The target is a bacterial winged helix-turn-helix transcriptional regulator.

Target sequence: MASALPADEVETLAQTFKALADETRLKILWALEKREMCVCDLAAMLGLTESAVSHQLRLLRNLQLVSNRRNGVVLYYRLTDNHVSQLINITLEHLRD

Starting minibinder: SNRRKFRRQIRGPFRGIARRQVRRIVERRGSNVSDEEFDDLVELHTEFLTDRYMDFVDEILDD

In silico complex, binder last:
Amino acid sequence: MASALPADEVETLAQTFKALADETRLKILWALEKREMCVCDLAAMLGLTESAVSHQLRLLRNLQLVSNRRNGVVLYYRLTDNHVSQLINITLEHLRD
Amino acid sequence: SNRRKFRRQIRGPFRGIARRQVRRIVERRGSNVSDEEFDDLVELHTEFLTDRYMDFVDEILDD
Repeated sequence: MASALPADEVETLAQTFKALADETRLKILWALEKREMCVCDLAAMLGLTESAVSHQLRLLRNLQLVSNRRNGVVLYYRLTDNHVSQLINITLEHLRD
Repeated sequence: SNRRKFRRQIRGPFRGIARRQVRRIVERRGSNVSDEEFDDLVELHTEFLTDRYMDFVDEILDD
């Protein structure tokens, strides 16, 4: 498996795994599954600092798990597509068992 | 089992995520990758992500 992948694909795999294997990042993804949110909304909802949320969103966006749009001076974040949303929902259902 | 069912359920979403990521890598390199080679890379990436995510979820469930 690993021998079939170029080096930067291996790094992308590791970064995607690290992004999804983190409680704070999963909380952010779960919140965004509900609706679009800015950094301040996420920070308030999750009881985190804006700095902590902003750093996590930057990682998630670079890995194409979240996307943003500008509305005036504010950036709003959402899950990139249905695949990320499906993953979150399936995981939540599994954890509730 | 619930674990086997869960793995089946998350593989599809991970394939979508993997496809997007592999496409980005191929485009950045300017590689002349055939459709078959692209699909093979996506499948390998999908299996890797799925297996690692299963390990993570297993740890959360404290198995």

None of these binders has been made or assayed, so every structure and every effect on binding is a computed prediction.

The first mutant is Phe14Tyr/Leu41Met. Phe14, in the binder's first helix, rests against the target's Leu20 and Leu87, while Leu41, in the second helix, only grazes the target's Leu5 and Glu9. The pair comes out ahead in the prediction and becomes the running best. Tyr14 keeps both leucine contacts, Met41 brushes Glu9, and the binder's His45 now lies against Glu9 and hydrogen bonds to it. That bond may help, but neither mutation can be credited separately.

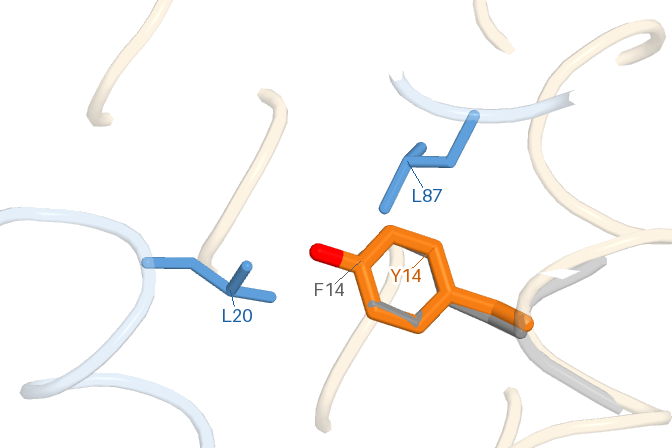
Phe14Tyr beside target Leu20 and Leu87, with the old side chain in gray, the new one in orange and target residues in blue. Each close-up shows one of several predicted models, with close polar atoms joined by dashes; the text follows the consensus of the predictions, so the two can differ.

Arg24Ala shortens a first-helix arginine that hydrogen bonds to the backbone of target Asn62 and leans on Gln64. Predicted affinity falls. Alanine scarcely reaches Gln64, and the binder's Gln21 loses touch with target Thr12. The likely cost is the backbone bond, which takes a long side chain with a hydrogen bond donor.

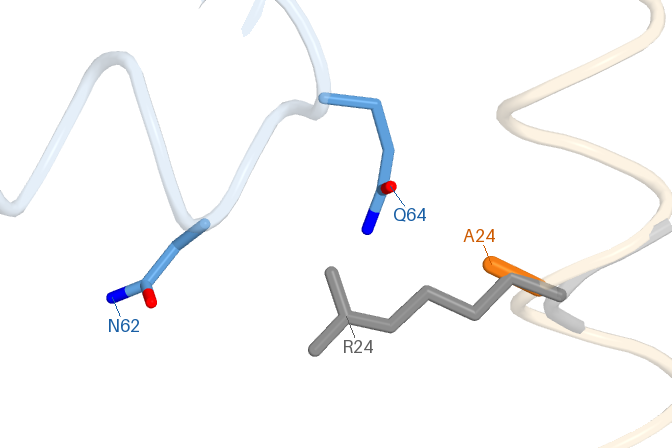
Arg24Ala with target Asn62 and Gln64.

Arg20Asn alters the residue one turn earlier, which forms a salt bridge with target Asp81 and lies along Gln64 and Thr80. This mutant is inferior by the score. Asn20 hydrogen bonds to Asp81 but gives up the other contacts, and farther away the binder's Tyr53 and Leu61 slip off target Leu20 and His94, respectively. A short, neutral amide seems a poor substitute for arginine's reach and charge.

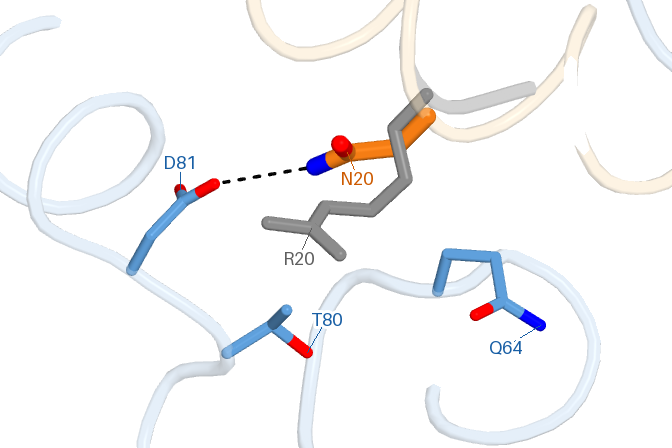
Arg20Asn with target Gln64, Thr80 and Asp81.

Phe6Ala removes a ring near the start of the first helix that sits against the target's Ile90, Thr91 and His94. The predicted effect is strongly negative. Ala6 touches only His94, so the ring probably mattered by covering nonpolar surface on this target helix that a methyl group leaves exposed.

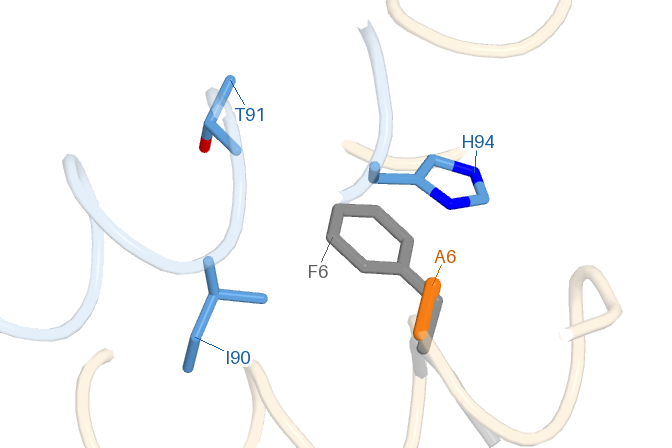
Phe6Ala with target Ile90, Thr91 and His94.

Leu49Ile swaps in an isomer at a second-helix position that contacts target Leu13 and Thr16. It comes out behind in the prediction. Ile49 keeps both partners and adds Phe17, so the contacts do not explain the loss. Isoleucine branches closer to the backbone, which may suit the helix or the local fit less well.

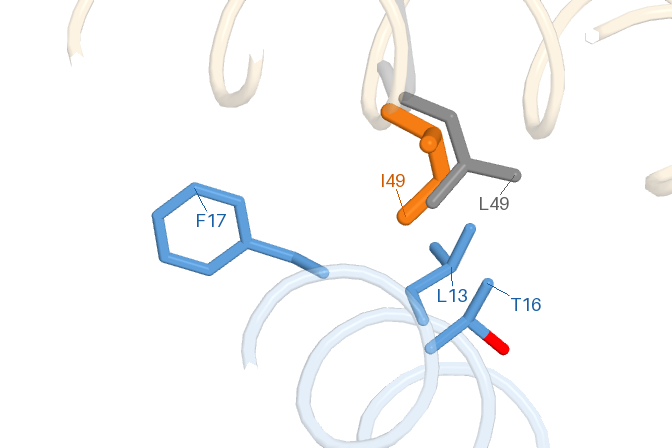
Leu49Ile with target Leu13, Thr16 and Phe17.

Arg24Glu/Tyr53Asp puts an acid on each binder helix. Arg24 bonds to the target's Asn62 backbone and touches Gln64; Tyr53 meets target Leu20, Leu87 and Thr91, hydrogen bonding to the last. Predicted affinity falls steeply, and the model finds no reliable placement for the binder. Glutamate cannot donate arginine's hydrogen bond, and aspartate would bring a charge among leucines, so either mutation or both could be responsible.

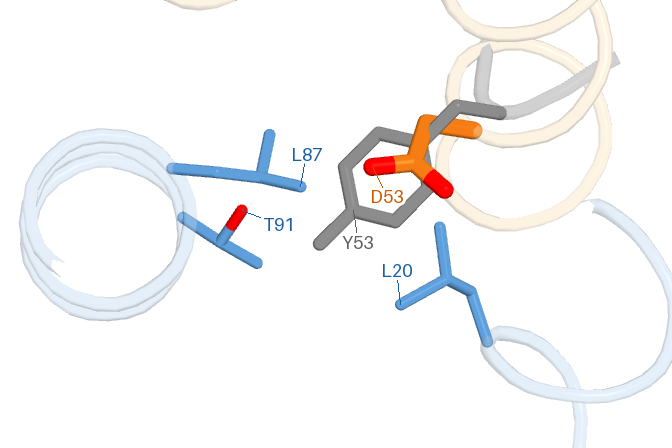
Tyr53Asp, overlaid on the earlier design's pose, with target Leu20, Leu87 and Thr91.

Tyr53Trp places a larger aromatic against the same target residues, Leu20, Leu87 and Thr91. This mutant is superior by the score and is carried forward. Trp53 retains those contacts and the Thr91 hydrogen bond while extending to Phe17, Ala21 and Leu26, and the binder's Phe56 also reaches Phe17. The indole apparently fills a broad hydrophobic site more completely while still offering a donor. This seems to outweigh contacts lost elsewhere: binder Arg24 with Gln64, Arg29 with Pro6, and Leu61 with His94.

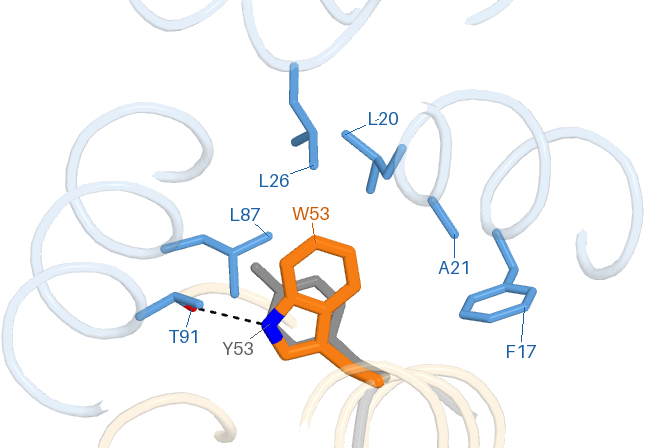
Tyr53Trp with target Phe17, Leu20, Ala21, Leu26, Leu87 and Thr91.

Leu61Tyr changes a residue at the end of the second helix that touches target Leu95. The predicted effect is about neutral, and the running best keeps leucine. Tyr61 holds on to Leu95 and adds a hydrogen bond to the His94 backbone. At the edge of an interface, such a bond may do little more than replace one with water.

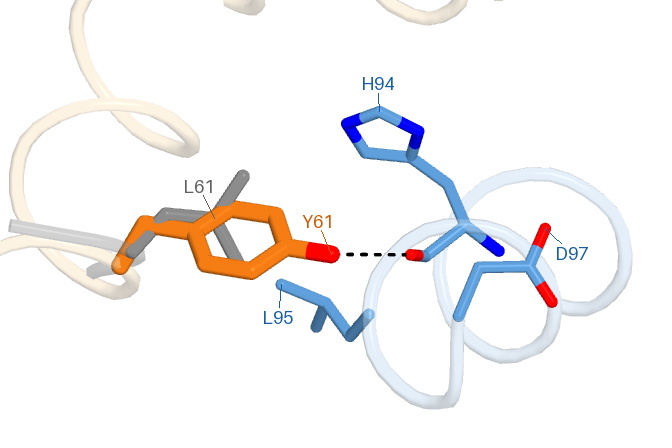
Leu61Tyr with target His94, Leu95 and Asp97.

Gly16Ala adds a methyl group where the first helix passes target His83, hardly touching it. The mutant comes out far behind in the prediction. Ala16 now rests against His83, and the binder's Arg20 loses target Thr80. Alanine usually favors a helix more than glycine does, so a plausible reading is that there is too little room here for a side chain.

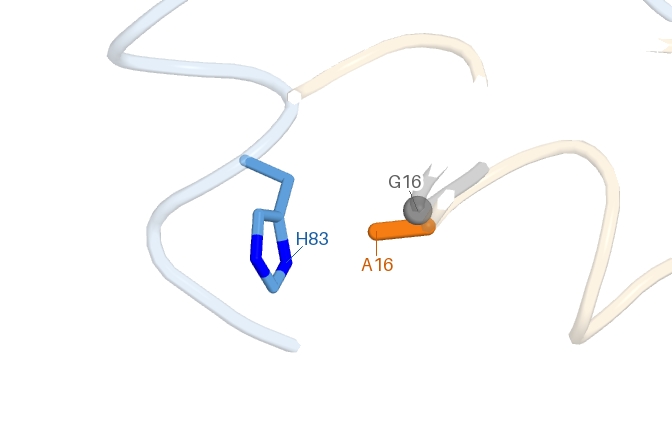
Gly16Ala with target His83.

In Arg52Ala/Asp63Gln, the second-helix arginine being replaced lies against target Phe17, while the terminal aspartate has no lasting target contact. Predicted affinity falls sharply. Ala52 still touches Phe17, and Gln63 remains free. Binder Arg24 regains Gln64, but Arg29 loses its salt bridge to target Asp8, Met41 leaves Glu9, and His45 loses its bond to Glu9. The acidic end of that target helix appears less well held, though the cause cannot be assigned to either mutation.

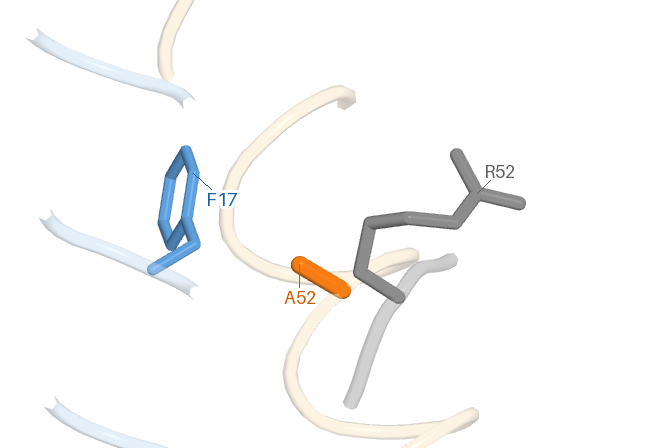
Arg52Ala with target Phe17.

Leu49Ile now returns with Trp53 present, in a design where the leucine touches target Leu13, Thr16 and Phe17. The predicted effect is again negative. This time Ile49 loses Leu13, while binder Arg20 leaves Thr80 and Arg24 picks up Gln64. A loss in both backgrounds suggests that leucine's shape matters as well as its hydrophobicity.

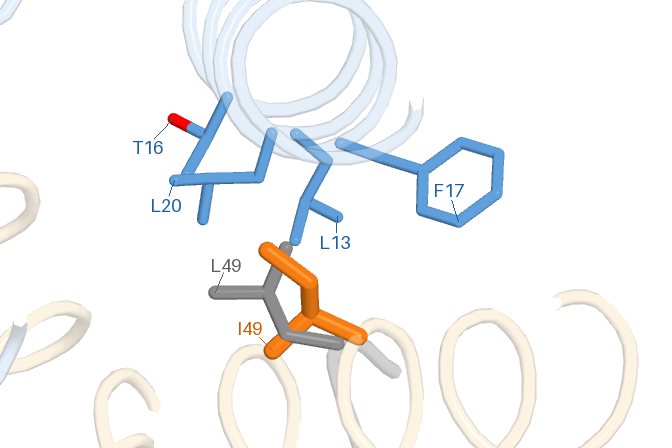
Leu49Ile with target Leu13, Thr16, Phe17 and Leu20.

Arg52Lys exchanges one long, basic side chain for another beside target Phe17. Predicted affinity is essentially unchanged, and arginine stays. Lys52 makes the same contact, suggesting that the guanidinium group is dispensable when length and positive charge remain.

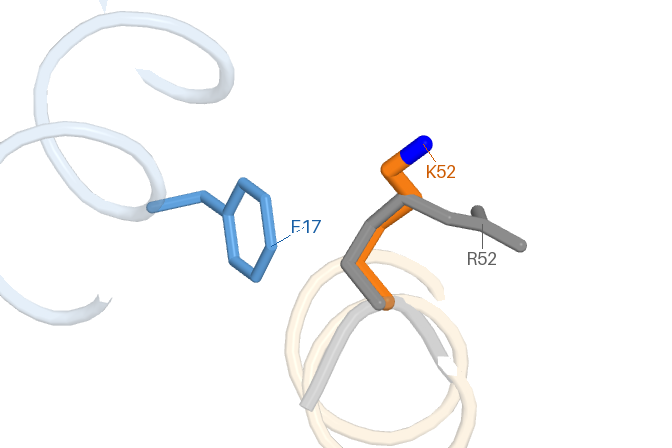
Arg52Lys with target Phe17.

Pro13Lys replaces a first-helix proline nestled against the target's His83, Gln86 and Leu87. The result is far inferior by the score. Lys13 keeps those partners, adds Ile90 and hydrogen bonds to Gln86, and binder Arg20 and Gln21 also gain hydrogen bonds. However, Trp53 withdraws from target Ala21 and Leu26. Proline's compact ring may shape the helix so that the whole binder seats well, a role that extra polar contacts would not replace.

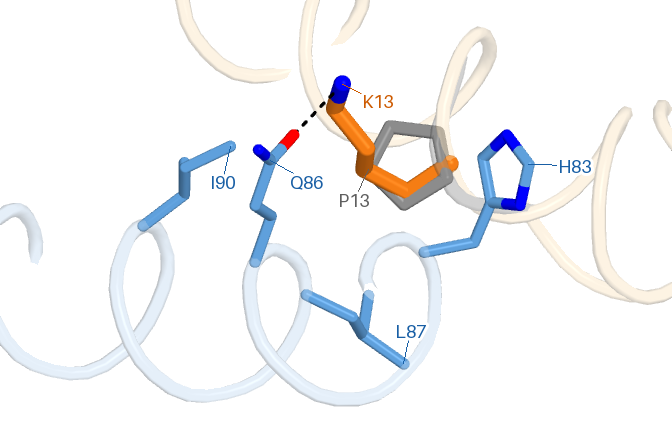
Pro13Lys with target His83, Gln86, Leu87 and Ile90.

Phe56Tyr adds a hydroxyl to a second-helix ring lying against target Phe17, Ala21 and Leu26. Predicted affinity rises, and this becomes the running best. Tyr56 has the same partners and no new hydrogen bond to the target, so the contacts leave the gain unexplained. The hydroxyl may simply suit a partly exposed edge of the hydrophobic site.

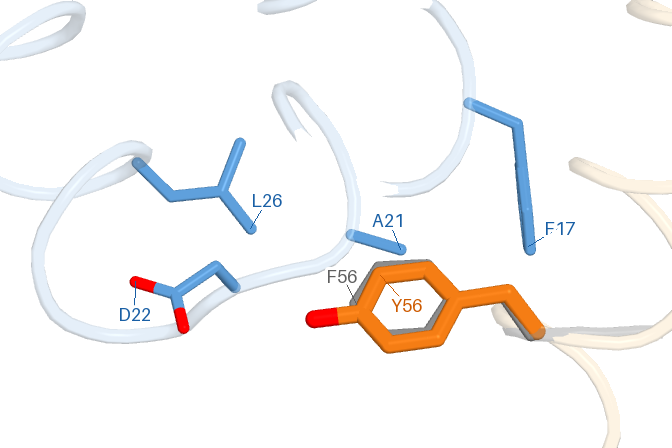
Phe56Tyr with target Phe17, Ala21, Asp22 and Leu26.

Leu49Gln makes the residue facing target Leu13, Thr16 and Phe17 polar. The prediction puts this mutant far behind. Gln49 loses Phe17, although binder Gln21 gains a hydrogen bond to Thr16 and Arg24 touches Gln64. An amide probably pays a price for shedding water on this largely nonpolar surface, and the milder losses with isoleucine fit that view.

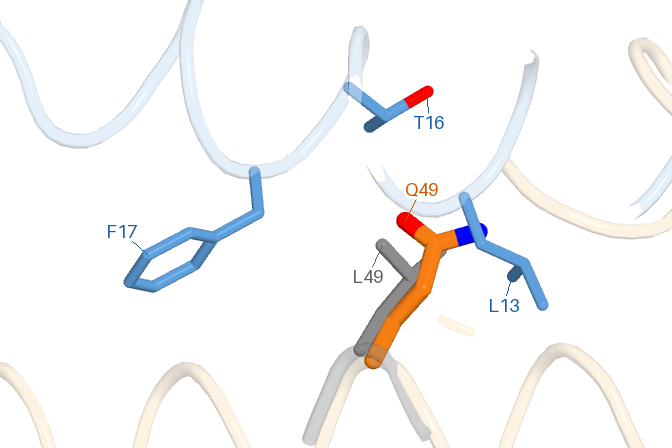
Leu49Gln with target Leu13, Thr16 and Phe17.

Leu44Glu/Arg52Tyr changes second-helix residues that touch target Leu5 and Phe17, respectively. The predicted effect is heavily negative. The binder shifts on the target: Glu44 finds no stable partner, Tyr52 meets Ala14 instead of Phe17, and Tyr56 bonds to the Asp22 backbone. Meanwhile Tyr14 leaves target Leu20, Gln21 leaves Thr12, and Arg24 loses its bond to Asn62. The new acid, the new ring or both could have displaced it.

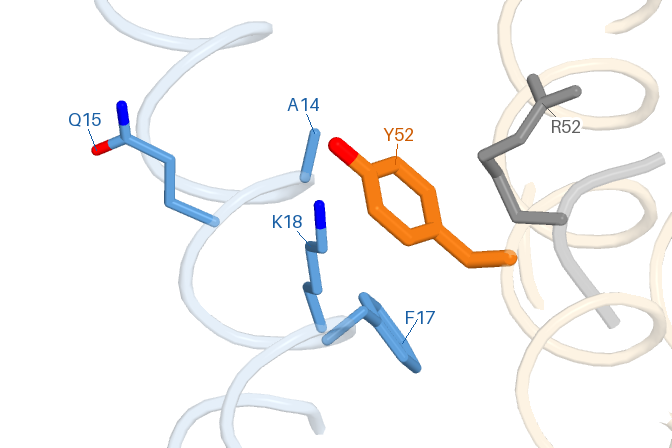
Arg52Tyr with target Ala14, Gln15, Phe17 and Lys18.

Tyr14Trp enlarges the first-helix aromatic that contacts target Leu20 and Leu87. It comes out about level in the prediction, so tyrosine is retained. Trp14 touches the same leucines; binder Arg24 gains Gln64, while Arg20 loses Thr80 and Trp53 loses Leu26. Unlike at position 53, the larger ring finds no new partners, which may be why it adds nothing.

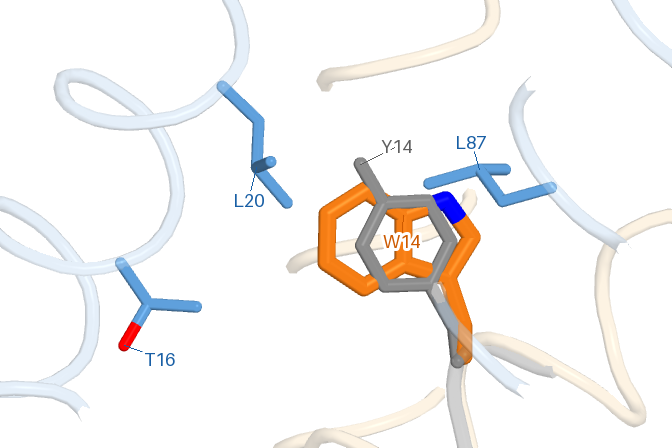
Tyr14Trp with target Thr16, Leu20 and Leu87.

Arg24Gln/Leu49Ala replaces the arginine bonded to the target's Asn62 backbone and the leucine covering Leu13, Thr16 and Phe17. Predicted affinity falls a long way. Gln24 hydrogen bonds to Gln64 instead, and Ala49 retains only Phe17, which the binder's Phe48 now also touches. His45 parts from target Glu9, and Gln21 from Thr12. Both positions have been sensitive to single mutations, so both may contribute.

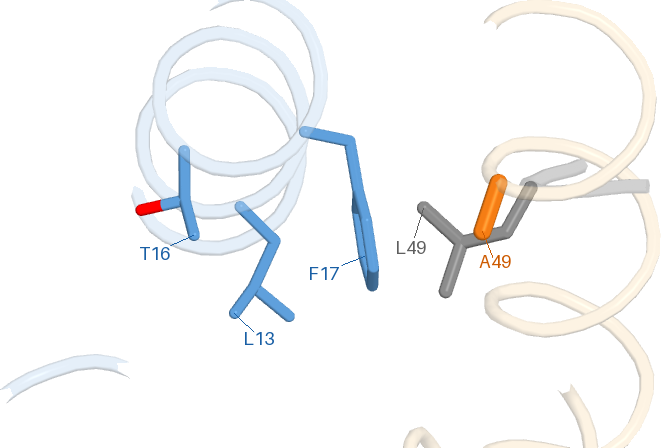
Leu49Ala with target Leu13, Thr16 and Phe17.

Phe6His puts a smaller, polar ring where phenylalanine meets target Ile90, Thr91 and His94. By the score, it is greatly inferior. His6 touches and hydrogen bonds to His94, on which the binder's Met54, Val57 and Asp58 also converge, but Ile90 and Thr91 lose their contact with this position. Alanine gave up those same partners, suggesting that covering them matters more than engaging His94.

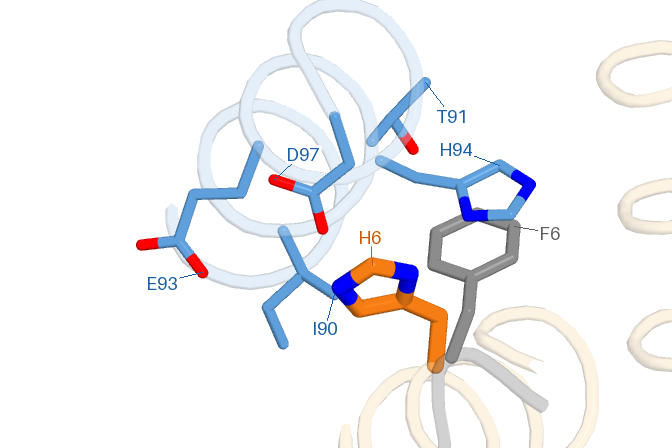
Phe6His with target Ile90, Thr91, Glu93, His94 and Asp97.

The best design overall carries Phe14Tyr/Leu41Met/Tyr53Trp/Phe56Tyr. It comes out far ahead of the starting binder in the prediction, with a confidently modelled interface.

Final sequence: SNRRKFRRQIRGPYRGIARRQVRRIVERRGSNVSDEEFDDMVELHTEFLTDRWMDYVDEILDD

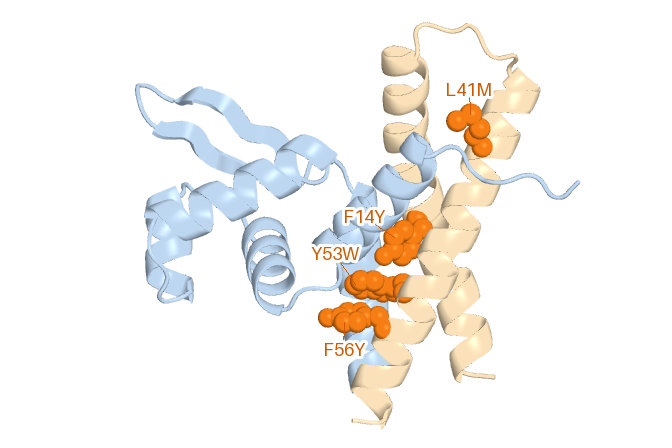
The final complex, with the target in pale blue, the binder in pale orange and the side chains that differ from the start as orange spheres.

For this target, the predictions favor a well-fitted hydrophobic center. Binder position 53 does best with tryptophan, which spans the target's Phe17, Leu20, Ala21, Leu26 and Leu87 and hydrogen bonds to Thr91. Tyrosine is preferred to phenylalanine at 56, and tyrosine or tryptophan serves at 14. Position 6 calls for a large nonpolar ring over target Ile90 and Thr91, and position 49 for leucine against Leu13, Thr16 and Phe17. Near target His83, the predictions favor keeping the compact Pro13 and Gly16.

Around that center, they favor long, basic side chains: Arg20 for target Asp81, Arg24 for the Asn62 backbone, and arginine or lysine at 52 beside Phe17. The binder's Arg29 and His45 engage target Asp8 and Glu9, although neither was mutated, and position 61 tolerates leucine or tyrosine. The changes to avoid, on these predictions, are small or polar residues at 6, isoleucine or glutamine at 49, added bulk at 13 or 16, and shortening the arginines at 20 and 24. An extra hydrogen bond is no reason to accept a mutation that gives up hydrophobic fit.